The target was a bacterial nucleotidyltransferase domain-containing protein.

Target sequence: MKRSNEHIKSKVKQILETVAPNARILLYGSRARGDAKSDSDWDLLVILNKEKIEPSDYELISYPIYELGWEIGEQFSVKLYSKAEWKKRSFTPFYKNVEREAVIL

Starting minibinder sequence: SDEEILRAFDKLRKVGEEIAKEHGLKFLAFIRLKGHNALLLIFLGDNITVVVEWQKGRVTSLRVQADDAPKELVEDVIRRMRAEVERVN

All structures and binding outcomes here were predicted by computation, and none was measured.

The modeled complex suggested that the first substitution, L28N, left binding about where it was in the starting design. On the binder's first strand, Leu28 had rested against the target's Pro55 and Tyr58, whereas the polar asparagine only grazed Pro55. The binder also shifted, and its Arg32 switched salt-bridge partners from target Glu67 to Glu59, so rearrangement may have offset the lost packing. The starting design remained the running best.

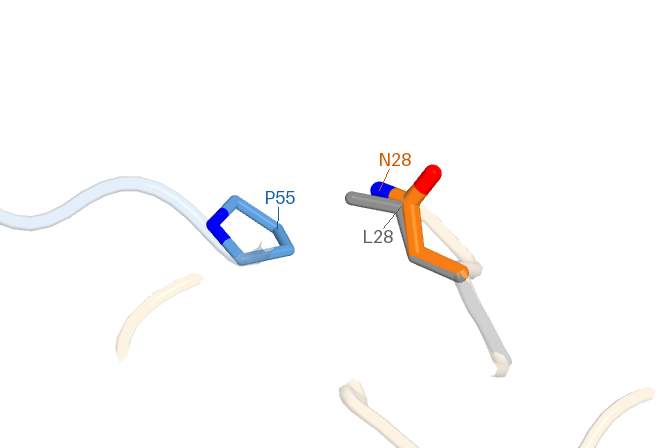
L28N near target Pro55, with the old binder laid onto the new pose, the old side chain gray, the new one orange and target residues blue. Dashes in these pictures mark polar contacts in a single prediction; the text follows the consensus of the predictions, so the two can differ.

For the design combining F30M, R32N and D68Y, the predicted verdict was an equivalent binder. On the first strand, Met30 kept the phenylalanine's contacts with target Glu59 and Tyr63, while Asn32 replaced a salt bridge to target Glu67 with hydrogen bonds to Tyr63 and Glu67. In a binder loop, Tyr68 gave up the aspartate's salt bridge to target Arg89 and hydrogen-bonded to Asn97. The pose moved too, obscuring individual effects, and none of the substitutions was kept.

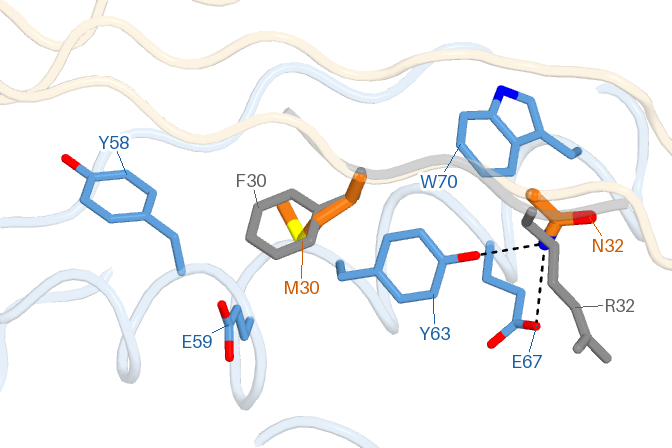
R32N and F30M beside target Tyr58, Glu59, Tyr63, Glu67 and Trp70.

With N37H, the modeled complex seemed more loosely bound. Asn37, on the binder's second strand, had only brushed target Trp70. Histidine packed against that ring, but binder Arg32 and Lys34 lost their hold on it, so the new contact may have cost more than it supplied.

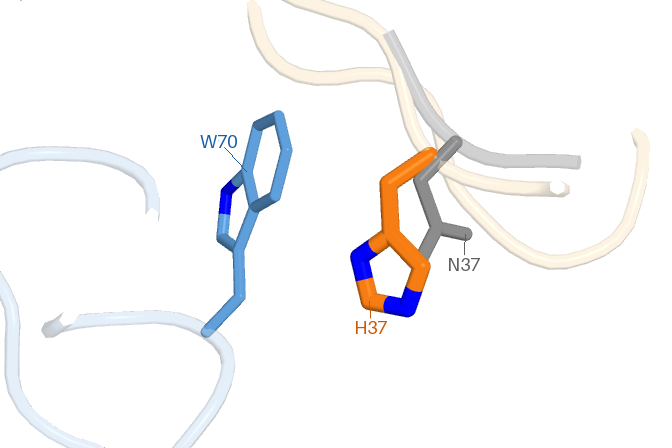
N37H at target Trp70, with the old binder laid onto the new pose.

With A38Y, E53W and R63H installed, the binder was predicted to be far inferior. Tyr38, on the second strand, found no stable partner, although Trp53, on the third, lay against target Glu67 and Trp70. On the fourth strand, Arg63 had formed a salt bridge with target Asp41 and a hydrogen bond with Gln75, and the shorter, largely neutral histidine kept neither. This design alone could not apportion the blame.

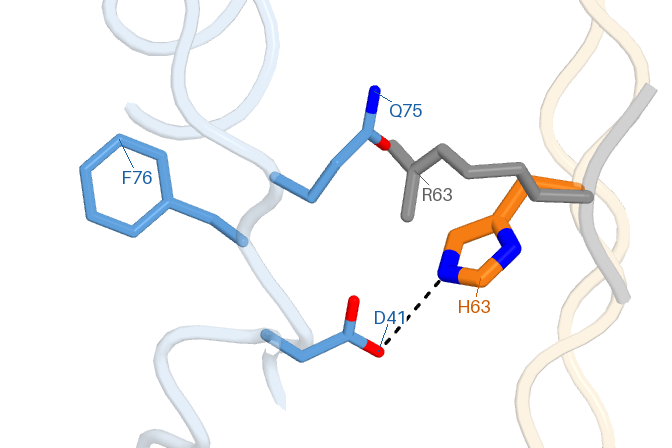
R63H with target Asp41, Gln75 and Phe76.

Relative to the running best, the design with R32K, R63K and L73V was predicted to bind better. Binder Lys32 packed against target Tyr63, where arginine had reached Glu67 and Trp70. Binder Lys63 preserved the salt bridge to target Asp41 but let go of Gln75. Position 73, in the binder's second helix, had no lasting target contact before or after. Lysine retains arginine's charge with a smaller tip, which may have fitted better, but the gain belonged to the set. All three were carried into the new running best.

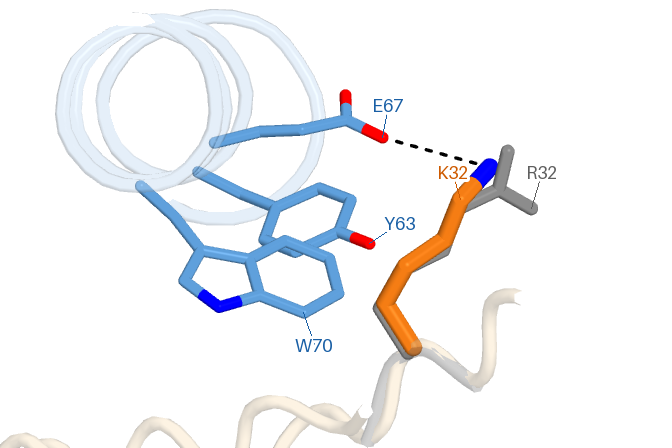
R32K among target Tyr63, Glu67 and Trp70.

The modeled complex suggested that F30N, F43V and K63Q together made little difference to binding. Binder Asn30 scarcely reached target Glu59, against which phenylalanine had packed, while Val43, on the second strand, still met target Tyr58. Binder Gln63 lost the salt bridge to target Asp41 but hydrogen-bonded to Ser77 and the backbone of Phe76. These new bonds may have balanced the losses, and the running best stayed as it was.

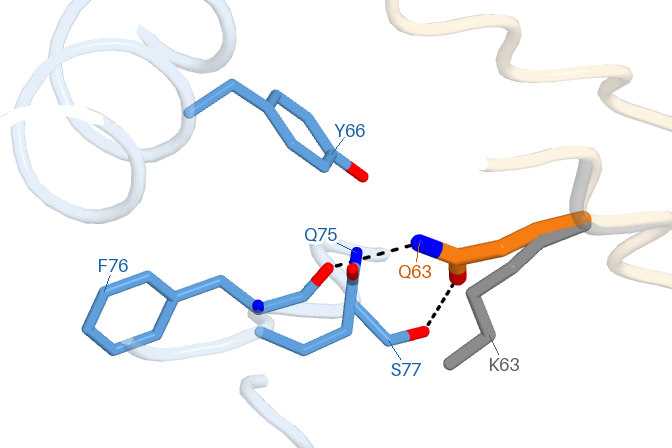
K63Q near target Tyr66, Gln75, Phe76 and Ser77, with the old binder laid onto the new pose.

For A38Q, the computed verdict was a severely impaired binder. Both alanine and glutamine at this second-strand position made only glancing contact with target Trp70, so the contacts did not explain the drop.

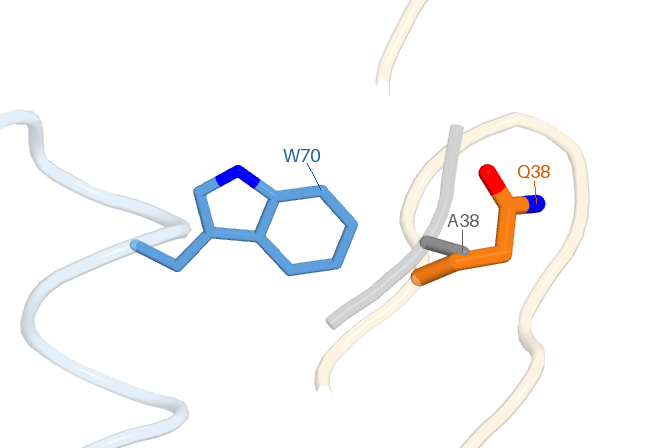
A38Q beside target Trp70.

With A38Y alone, the predicted complex seemed far more loosely bound. Tyrosine likewise hardly engaged target Trp70. One inference was that binder position 38 had little room for anything larger than alanine, which could also have hurt the earlier design containing A38Y.

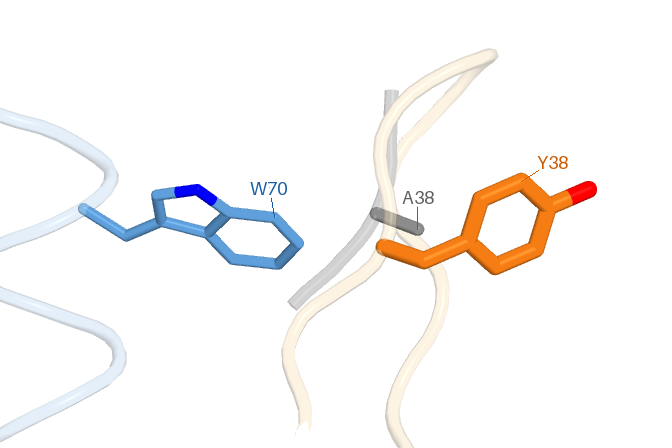
A38Y beside target Trp70.

With K32R installed, the binder was expected to be inferior. Restoring arginine exchanged packing on target Tyr63 for the original salt bridge to Glu67 and contact with Trp70. Meanwhile, binder Lys63 gained contact with target Gln75 and lost its salt bridge to Asp41. This reversal isolated position 32 and supported lysine there, even though arginine's own contacts looked richer.

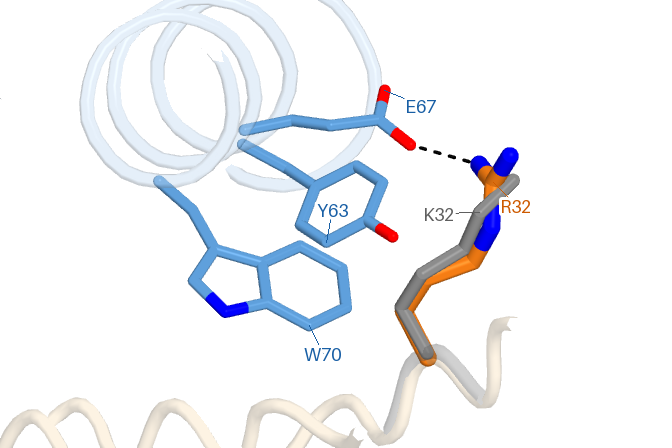
K32R among target Tyr63, Glu67 and Trp70.

Relative to the running best, the combination of A38T, L41Q and D46H was predicted to bind far worse. On the second strand, Gln41 packed against target Tyr58 and hydrogen-bonded to Ser62, where leucine had made no consistent contact. Binder Thr38 only skimmed target Trp70, and loop position 46 had no regular partner in either form. The contacts left the loss unexplained. Replacing Ala38 was again a suspect, though not isolated here.

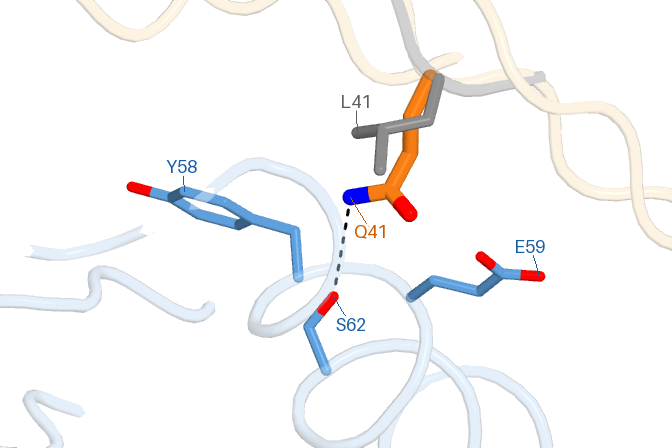
L41Q near target Tyr58, Glu59 and Ser62, with the old binder laid onto the new pose.

For E53N, the predicted verdict was a greatly impaired binder. Glu53, on the third strand, had lightly touched target Trp70 and Gln75, and asparagine formed a hydrogen bond to Trp70. That gain could not account for the outcome. Perhaps the glutamate's charge or length mattered more, for instance in supporting the binder's own sheet.

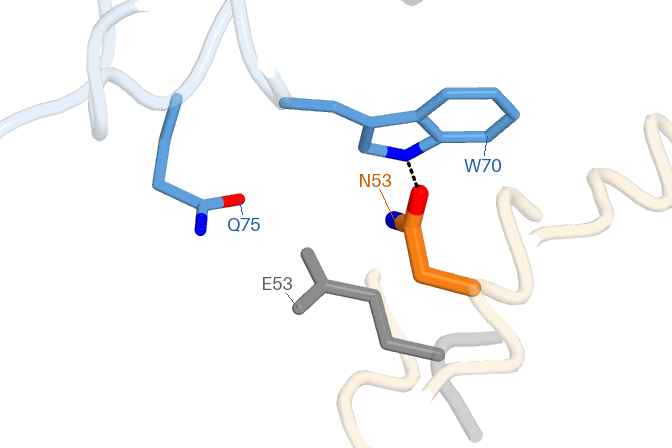
E53N with target Trp70 and Gln75.

With N37H, now tried on the updated running best, the modeled complex again seemed more loosely bound. Here binder Asn37 already lay against target Trp70, and histidine did the same. The bulkier ring added no partner, and the contacts gave no clear reason for the decline.

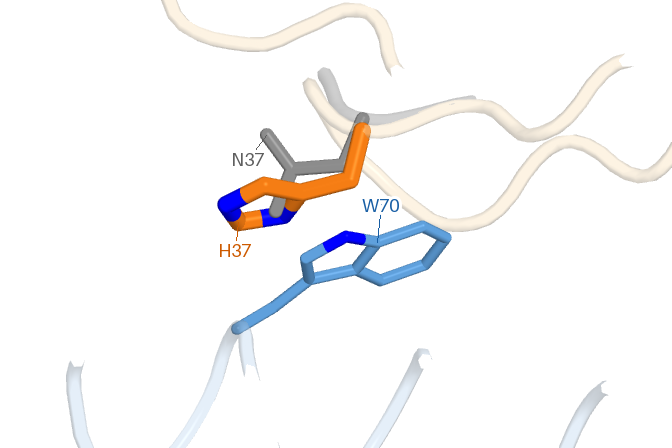
N37H at target Trp70, with the old binder superimposed on the new pose.

With N37G installed, the binder was also predicted to be inferior. Removing the side chain left little contact with target Trp70, and a new salt bridge from binder Lys34 to target Glu71 apparently did not compensate. Glycine also tends to destabilize strands. Asparagine had thus fared better than both a larger and a smaller residue, suggesting a specific fit.

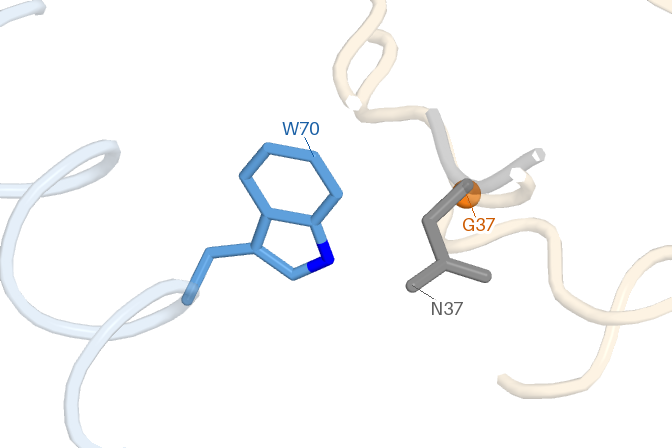
N37G at target Trp70.

Relative to the running best, N47Q was expected to bind about the same. Asn47, on the third strand, had grazed target Arg89, and the longer glutamine also brushed Lys79 and Tyr81. These contacts stayed marginal, while binder Asp46 came near the similarly charged target Glu85. The substitution was not retained.

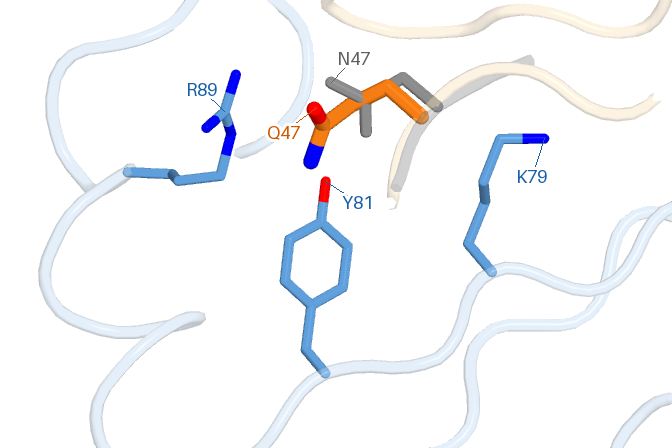
N47Q near target Lys79, Tyr81 and Arg89.

The modeled complex suggested that L39M loosened binding. On the second strand, Leu39 had packed against both Tyr63 and Trp70 of the target, but methionine kept only Trp70. Branched leucine may have filled the space beside these rings better than a flexible, unbranched chain. Binder Asp67 also approached target Asp43, a possible source of repulsion.

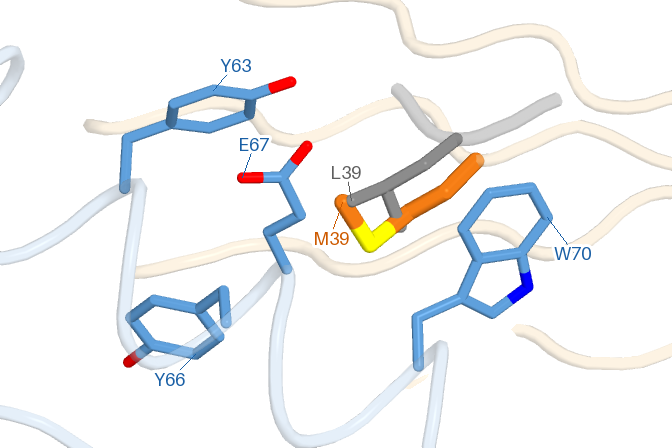
L39M among target Tyr63, Tyr66, Glu67 and Trp70.

For K34R, the computed verdict was an impaired binder. Lys34, on the first strand, had scarcely met target Trp70, whereas arginine packed against it and formed a salt bridge with Glu71. These apparently favorable contacts did not explain the result. As with K32R, however, an arginine reached that tryptophan while binder Lys63 settled against target Gln75.

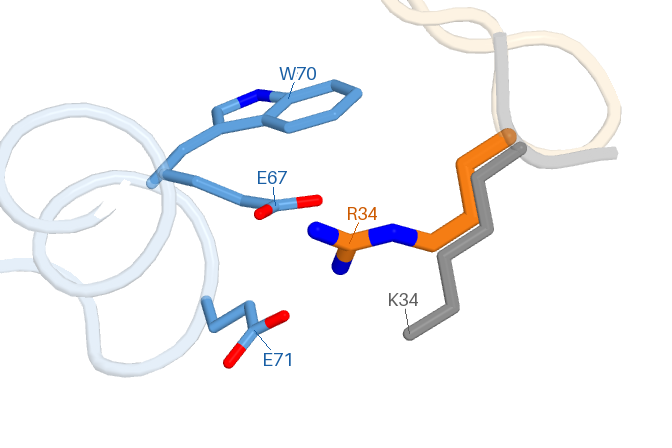
K34R with target Glu67, Trp70 and Glu71.

With Q65L, the predicted complex seemed more tightly bound. Gln65, on the fourth strand, had made only faint contact with target Tyr66 and Ser77, and leucine packed against Ser77. Elsewhere, binder Phe30 gained target Tyr58, binder Lys63 packed against target Asp41, and the backbone of binder Asp46 hydrogen-bonded to target Arg89, although binder Leu28 left target Pro55. Leucine is less costly to remove from water than glutamine and may have seated the sheet better. This design became the running best.

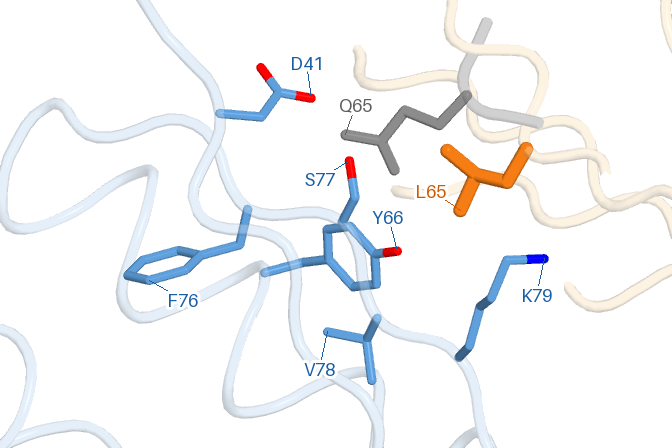
Q65L near target Asp41, Tyr66, Phe76, Ser77, Val78 and Lys79.

The best design overall carried R32K, R63K, Q65L and L73V, and was predicted to bind far better than the start.

Final sequence: SDEEILRAFDKLRKVGEEIAKEHGLKFLAFIKLKGHNALLLIFLGDNITVVVEWQKGRVTSLKVLADDAPKEVVEDVIRRMRAEVERVN

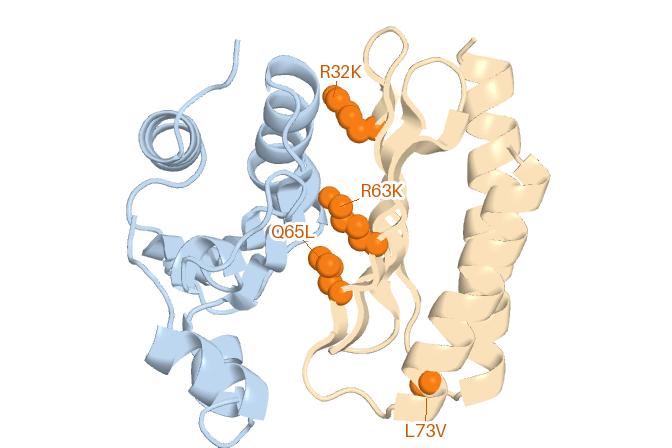
The whole final complex, with the target pale blue, the binder pale orange and side chains that differ from the start as orange spheres.

The predictions favored a binder sheet that covered the target's aromatic helix with nonpolar side chains. Binder Phe30, Leu41 and Phe43 met target Tyr58, binder Val51 met target Tyr66, and binder Leu39 spanned target Tyr63, Tyr66 and Trp70. Leucine was also preferred at binder position 65, against target Ser77.

Complementary charges surrounded this patch in the final model. Binder Lys32, Lys34 and Lys63 paired with target Glu59, Glu67 and Asp41, respectively, and binder Asp67 paired with target Lys79 and Arg89. Binder positions 28 and 47 tolerated the single substitutions tried, and positions 30, 43, 63 and 68 tolerated some changes in combination.

The predictions were least forgiving around target Trp70. They favored keeping the binder's Asn37, Ala38, Leu39 and Glu53, and avoiding arginine at 32 or 34 and larger residues at 38. An added contact with that tryptophan was not, by itself, a sign of tighter predicted binding.